Designing a minibinder against an archaeal peptide deformylase

This site posed a problem of mixed chemistry. A strand and loop of the target presented large aromatic side chains right beside lysines and an arginine, with a helix nearby. Aromatic rings generally suit nonpolar neighbors, whereas charged groups need water or polar partners, and a small binder had to accommodate both.

The target was an archaeal peptide deformylase, possibly a single domain of it: MKIIRPYHHNPATKVESWEEIKDQALELRDFIKNTKFEGYYERVYALSHAYVSKEPKDFFVVNENIPHETEDGKKGRSDFLVKGFGHWCIINPKIIKEDVPAPFSDGCLFFSYRKPKKLERFYYIEVEYYIPFWFGKLRKKVAKLEGIPAFIVQHEIEHSLGKDAYGTK

The starting binder was a 65-residue design with two helices: GLEEQLKKLLKGFLEEVKKQLKEAISRIKRNPEDAEEIIKEFIKDIKDLIDLFVEQVIKIIKKNQ

Backbone model:
Amino acid sequence: MKIIRPYHHNPATKVESWEEIKDQALELRDFIKNTKFEGYYERVYALSHAYVSKEPKDFFVVNENIPHETEDGKKGRSDFLVKGFGHWCIINPKIIKEDVPAPFSDGCLFFSYRKPKKLERFYYIEVEYYIPFWFGKLRKKVAKLEGIPAFIVQHEIEHSLGKDAYGTK
Amino acid sequence: GLEEQLKKLLKGFLEEVKKQLKEAISRIKRNPEDAEEIIKEFIKDIKDLIDLFVEQVIKIIKKNQ
């Protein structure tokens, strides 16, 4: 599995079953954990399937191995600083509520040679998504996100739509 | 046989319950203020696991008739 330079990629298609993406999701999970990403981003908190496929499915993975570093010296797992995802594989994510507009400069991993543009972001979102469940059932969940976790998820959803921080199609 | 199929299914069910419990505990440790909501979600997940388990038990019994 390798990162694709997504100047032109198809929008991600809806995931209909866990079985259709299981092998790719597991491979992407291992990839984000074990790959050293150089340049701007020393840490990659999430990765959309759109980064690694020209025919992407609508899911992203959370990097479970990023150490959380706090001012009090506590270490923890990175989970987007997100309350309530409950899984590493986030399927068919859809923003169902947006609140508190906030300008946010967002550099795309693949366009580091370009100046990041200001993107309209929301400080607070509610995201409907699916996780794999027993016997391959896709189980619906809702997450309430604010701040940096919200910005990260908005970024990943844009890549699934074939968009990026630099406005290319 | 029937007994071995049911034992395997029960083992899988208990592993899934353990997985959901570990995740709920981890979420509560990260966000103690959300404990009630997390527990409610956990209970719903367990109810759904029970429904799936019952469904699979019925299928196994019918298959072995």
């Amino acid at each position: 599995m390798k990162i694709i330079r997504p100047y032109h990629h198809n929008p991600a298609t809806k995931v209909e079953s866990w079985e259709e993406i299981k092998d790719q999701a597991l491979e992407l999970r291992d990839f984000i954990k074990n790959t050293k990403f150089e340049g701007y981003y020393e840490r990659v908190y999430a990765l959309s399937h759109a980064y690694v496929s020209k025919e992407p499915k609508d899911f992203f993975v959370v990097n479970e191995n990023i150490p959380h570093e706090t001012e009090d010296g506590k270490k923890g797992r990175s989970d987007f600083l997100v309350k309530g995802f409950g899984h590493w594989c986030i399927i068919n994510p859809k923003i169902i509520k947006e609140d508190v507009p906030a300008p946010f400069s967002d550099g795309c991993l693949f366009f580091s040679y370009r100046k990041p543009k200001k993107l309209e972001r929301f400080y607070y979102i509610e995201v409907e998504y699916y996780i794999p469940f027993w016997f391959g059932k896709l189980r619906k969940k809702v997450a309430k996100l604010e701040g940096i976790p919200a910005f990260i998820v908005q970024h990943e959803i844009e890549h699934s739509l074939g968009k990026d921080a630099y406005g290319t199609k | 046989g029937l007994e071995e199929q049911l034992k395997k299914l029960l083992k899988g069910f208990l592993e899934e319950v353990k997985k959901q419990l570990k995740e709920a505990i981890s979420r509560i440790k990260r966000n103690p203020e959300d404990a009630e909501e997390i527990i409610k979600e956990f209970i719903k997940d367990i109810k759904d696991l029970i429904d799936l388990f019952v469904e699979q038990v019925i299928k196994i019994i019918k298959k072995n008739q």

All structures and binding effects described here were computed, so however plausible they seem, they remain predictions without measurements behind them.

In the starting model, binder residues L9, F13, E16, L49, L52 and F53 surrounded the target's W134, while the binder's D45 and D48 paired with the target's R139. Each mutant was made from the best design so far, called the reference, and compared with it. Replacements always refer to the binder, and residues numbered above 65 always belong to the target.

The first mutant, with F13D and K19P, ranked far lower. F13, in the first helix, had rested against target W134, while K19 had no regular partner, and the mutant could not be placed on the target with confidence. A charge beside the tryptophan and a proline within a helix were both plausible causes.

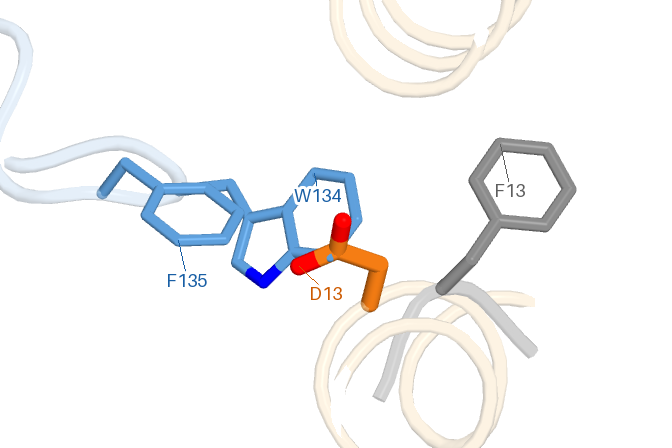
F13D laid onto the earlier pose near target W134 and F135, with the old side chain gray, the new one orange and target residues blue. In every panel, a dashed line is a polar contact in that particular model; some don't hold up in repeat predictions, and the text doesn't count them.

E16Y, D34N and D48A together were predicted to be helpful, and this mutant became the reference. E16 had lain against W134 alone, whereas Y16 also reached F133 and hydrogen-bonded to the W134 backbone, as suited an aromatic ring bearing a hydroxyl. A48 kept contact with F133 and R139 but gave up the salt bridge, and loop residue 34 lost a faint contact with K83. The tyrosine was the likeliest contributor, though it was not tested alone.

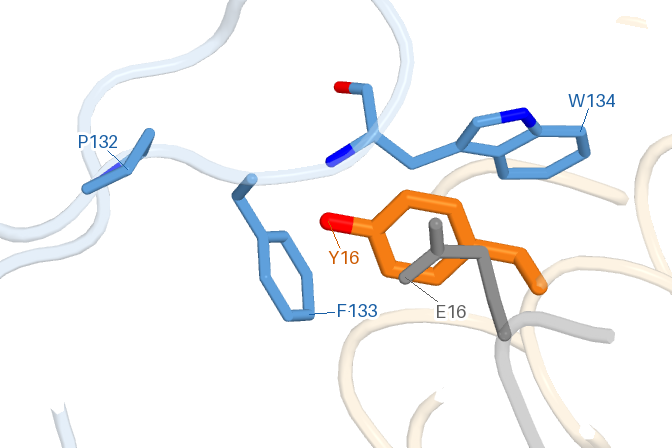
E16Y beside target P132, F133 and W134.

With E41S and L49A, predicted affinity fell. In the second helix, S41 lost the glutamate's salt bridge to K141, while A49 still met F133 and W134 and made a backbone hydrogen bond to W134. Elsewhere, the Y16 hydrogen bond disappeared and binder R30 traded target D79 for target E64. The smaller side chains may have let the binder settle less snugly.

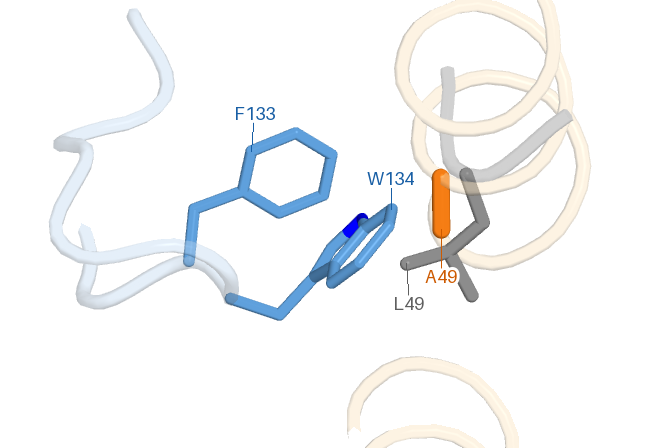
L49A beside target F133 and W134.

The combination of E37D, L52E and V57T was predicted to be harmless but no improvement, so the reference stayed. Positions 37 and 57 had no lasting target contact. L52 had lain against F133, W134 and K137; E52 exchanged F133 for F135 and formed a salt bridge with K137, as did binder E55. Charge pairing may have offset the lost leucine packing.

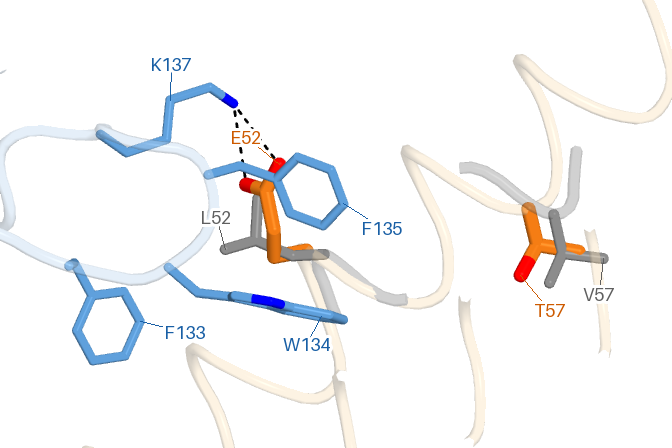
L52E and V57T, with target F133, W134, F135 and K137.

A mutant carrying R27Q, R30F and L49Q was computed to be strongly unfavorable and gave no reliable complex. In the first helix, R27 had hydrogen-bonded to the K83 backbone and R30 had paired with D79. L49 had packed against F133 and W134, where a polar amide probably fitted poorly, but the effects could not be separated.

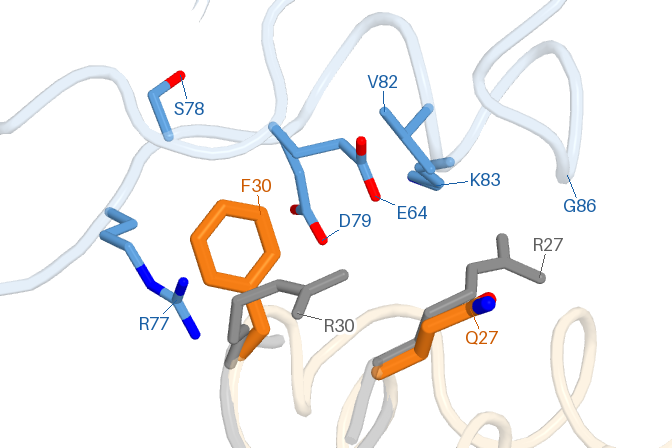
R30F and R27Q laid onto the earlier pose, near target E64, D79, V82 and K83.

Y16V with D45F was predicted to bind far more weakly, and its position on the target was uncertain. Valine lacked the reach and hydroxyl of Y16, which had engaged F133 and W134. Phenylalanine could not reproduce the salt bridges from D45 to R139 and K141. Either loss might have been enough.

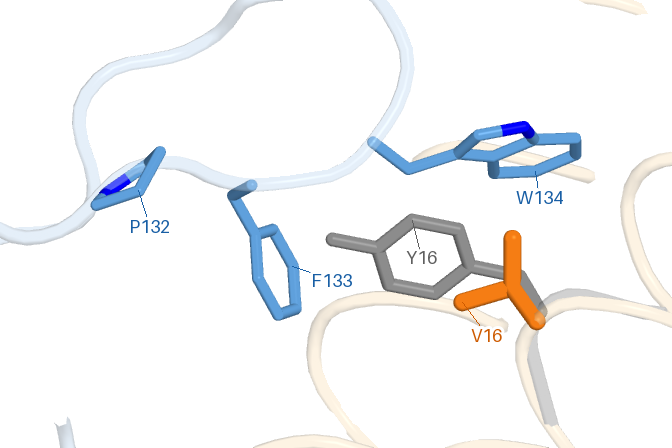
Y16V laid onto the earlier pose, beside target P132, F133 and W134.

The replacements E37W, A48S and L52Y ranked far below the reference, with no dependable binding arrangement. E37 had made no consistent contact, but A48 had sat against F133 and R139, and L52 against F133, W134 and K137. A bulky ring at 52 may have crowded those neighbors, and serine tends to support a helix less well than alanine.

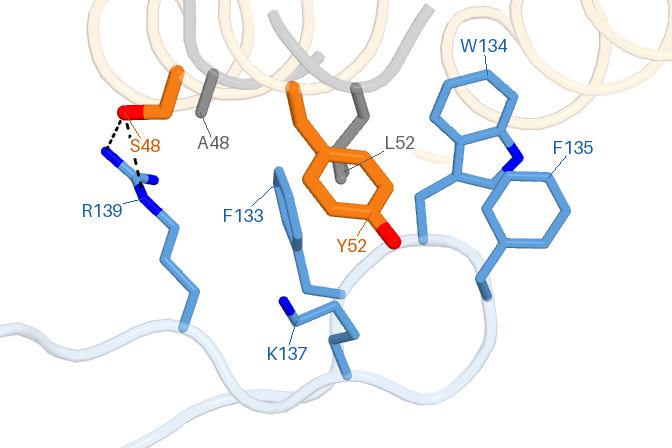
L52Y and A48S, with target F133, W134, F135, K137 and R139.

For L9K and K44N, predicted affinity fell sharply and no convincing complex emerged. L9 had covered W134 and F135 from the first helix, whereas K44 had only grazed R139. Putting a charge in place of that nonpolar cover, near an already basic stretch of target, seemed the likelier cause.

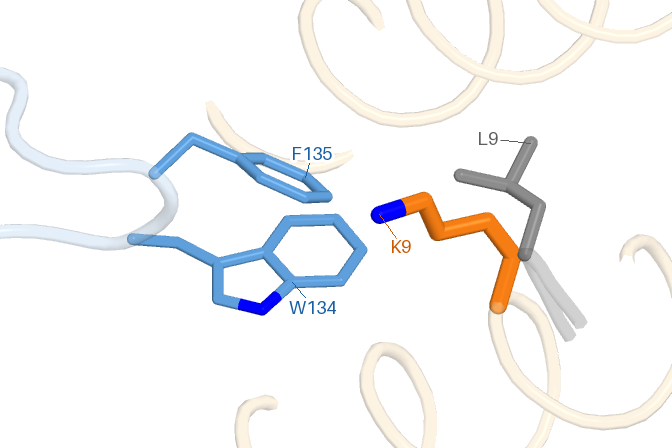
L9K beside target W134 and F135.

Pairing Y16D with R27L was predicted to be very harmful, leaving the binding geometry unresolved. A short, charged aspartate could hardly cover F133 and W134 as the tyrosine had. Leucine also lacked the side-chain donors with which arginine could bond to the K83 backbone.

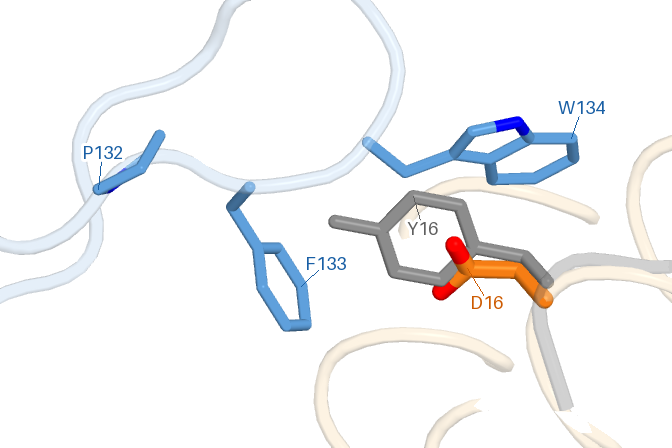
Y16D beside target P132, F133 and W134.

R27L, this time with A48G, ranked much lower, again without a trustworthy placement. Y16 was intact here, so suspicion fell on the missing bond from R27 to the K83 backbone. However, glycine also removed the methyl group that had touched F133 and R139, and it may have loosened the second helix.

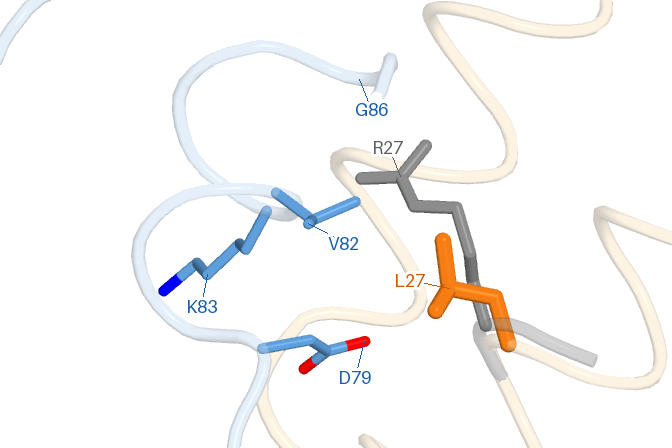
R27L laid onto the earlier pose, near target D79, V82, K83 and G86.

The double replacement D45A and L49A was computed to be unfavorable, although a complex still formed in the model. A45 lost the salt bridges to R139 and K141 and only brushed F133 and R139. A49 stayed against F133 and W134. New contacts from binder R27 to D79 and V82, and from E37 to K83, apparently did not compensate. The Y16 hydrogen bond vanished, as in the earlier L49A mutant, suggesting that the leucine helped hold the tyrosine in position.

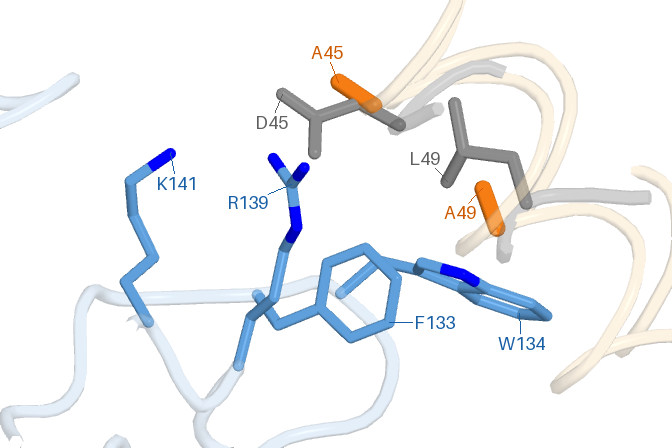
D45A and L49A, with target F133, W134, R139 and K141.

G12R, R30S and D45S produced a steep fall in predicted affinity, and the mutant found no well-defined position. The serines removed the groups that had paired R30 with D79 and D45 with R139 and K141. G12 had only just reached W134, and an arginine there may have been too large.

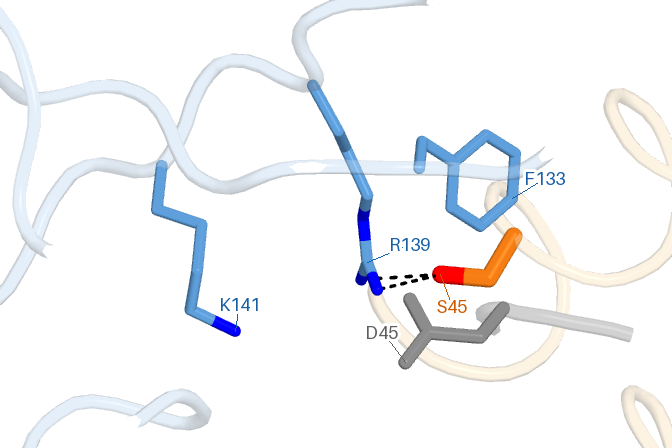
D45S beside target F133, R139 and K141.

The mutant with Y16R, L49F and L52I was predicted to bind much more weakly and could not be positioned reliably. All three original residues had contacted F133 and W134. Arginine added a charge, phenylalanine added bulk and isoleucine moved a branch closer to the backbone, so any of them might have spoiled the fit.

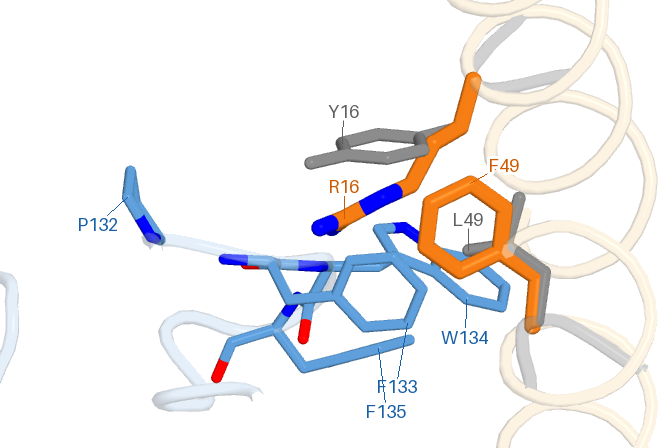
Y16R and L49F laid onto the earlier pose, beside target P132, F133, W134 and F135.

Combining Y16K, D45S and L52P was computed to be highly unfavorable, with no credible complex. The mutant gave up the ring that had met F133 and W134 and the acid that had met R139 and K141. Proline probably also distorted the second helix where L52 had faced the aromatic patch.

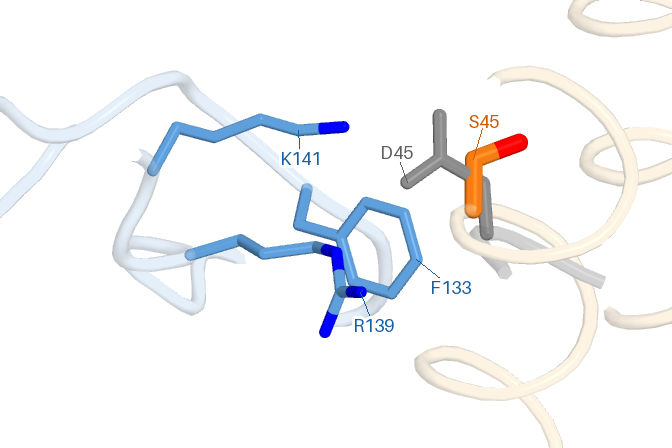
D45S laid onto the earlier pose, beside target F133, R139 and K141.

With N34Y, K44Q and L52E, the design ranked higher and became the new reference. The binder shifted, and Y34 in the loop lay against K74, F80 and K83, where asparagine had had no regular partner. Q44 grazed R139 as lysine had, but without a like charge. E52 kept the leucine's neighbors and added a salt bridge to K137, while D45 lost its contact with F133. Since the earlier mutant containing L52E had ranked level, the gain may have depended on the other replacements.

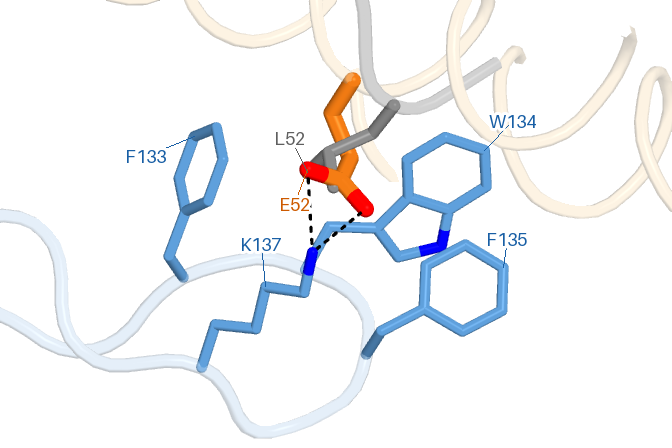
L52E beside target F133, W134, F135 and K137.

E41R, F53V and E55H were predicted to be severely harmful, and the mode of binding became uncertain. In this reference, E41 had lain against K83, F53 against W134, and E55 had paired with K137. The replacements plausibly brought like charges together, thinned the cover on the tryptophan and removed a salt bridge.

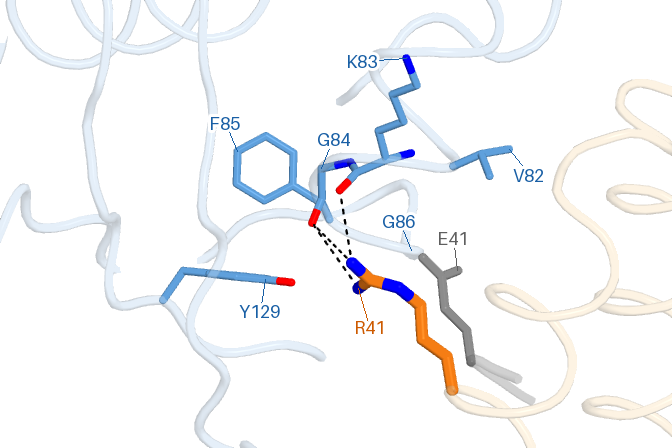
E41R near target V82, K83, G84, F85, G86 and Y129.

For G12S with E23M, predicted affinity rose, and both were carried forward. S12 hydrogen-bonded to W134, which glycine had scarcely reached. E23 had paired with target R29 but also sat near the like-charged target E64; the neutral M23 packed against G86 instead. The binder moved again, bringing S26 and R27 against K83 and letting R27 bond to its backbone, while A48 left F133 and R139, and R30 left R77. Either the new bonding or relief of charge repulsion could have contributed.

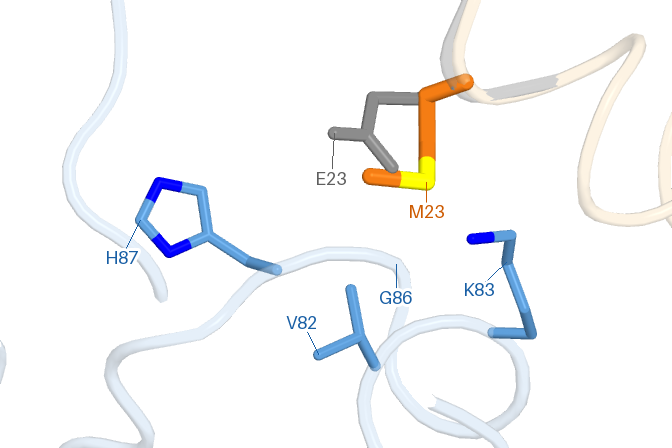
E23M with the old binder laid onto the new pose, near target V82, K83, G86 and H87.

The set Q44E, D45H and E52L ranked far lower and yielded no secure placement. Q44 had made a backbone hydrogen bond to R139, D45 had paired with R139 and K141, and E52 with K137. An acid at 44 apparently could not make up for those removed. Leucine at 52 had been tolerated in earlier references, which made D45H a reasonable suspect.

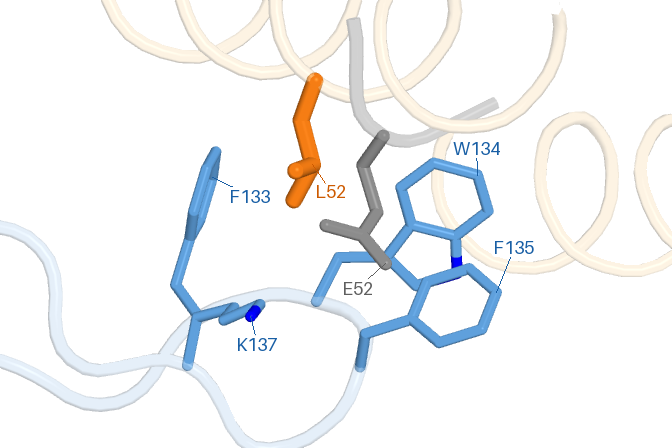
E52L beside target F133, W134, F135 and K137.

Q20L with R30F was predicted to bind more tightly and became the reference. L20 packed against F133, which glutamine had only skimmed. F30 lay against F80 and K83 as arginine had, but without a positive charge beside the lysine. A48 regained F133 and R139, while S26 lost K83 and D45 packed less against R139. R30F had earlier appeared in a much lower-ranked mutant, but with different companions and at a time when R30 paired with D79. A replacement therefore had to be judged in its setting.

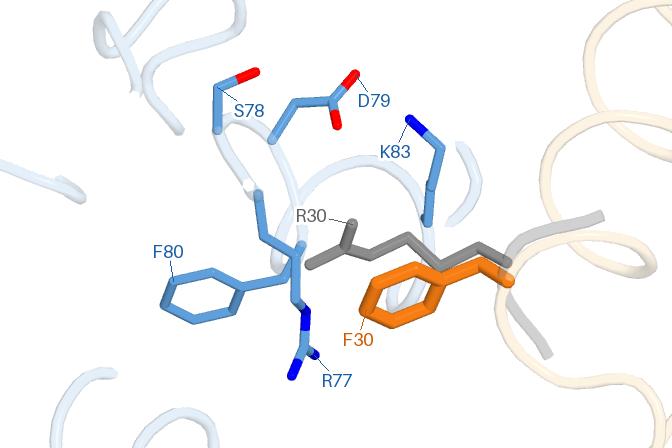
R30F near target R77, S78, D79, F80 and K83.

That mutant was the best design overall, ranking far above the start with a confidently predicted interface. It carried G12S, E16Y, Q20L, E23M, R30F, D34Y (by way of asparagine), K44Q, D48A and L52E, although Y34 was no longer among the main contacts.

Its sequence was: GLEEQLKKLLKSFLEYVKKLLKMAISRIKFNPEYAEEIIKEFIQDIKALIDEFVEQVIKIIKKNQ

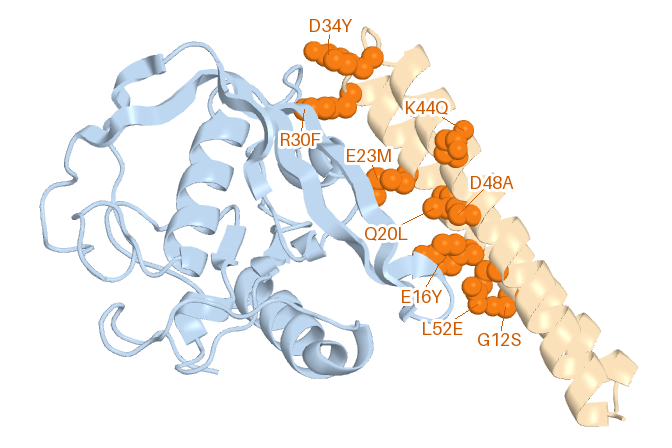
The whole final complex, with the target pale blue, the binder pale orange and side chains that differ from the start shown as orange spheres.

Taken together, the predictions favored a close, largely nonpolar enclosure of target F133, W134 and F135, supplied by binder L9, F13, Y16, L20, A48, L49 and F53, with Q56 at the edge. Tyrosine at 16 and a small serine at 12 added hydrogen bonds to W134. Around this patch they favored acids facing the target's basic residues: D45 toward R139 and K141, E41 toward K141, and E52 and E55 toward K137. Near the target's helix, the preferred design used nonpolar M23 against V82 and G86, aromatic F30 against F80 and K83, and R27 to bond with the backbone of K83 and G84.

The predictions disfavored mutants that put charges at 9 or 13, replaced Y16, R27, D45 or L49, shrank F53, or introduced proline into a helix. Because replacements always came in groups, these were patterns rather than isolated effects. Overall, the models favored keeping the aromatic patch snugly covered and placing negative charge along its rim.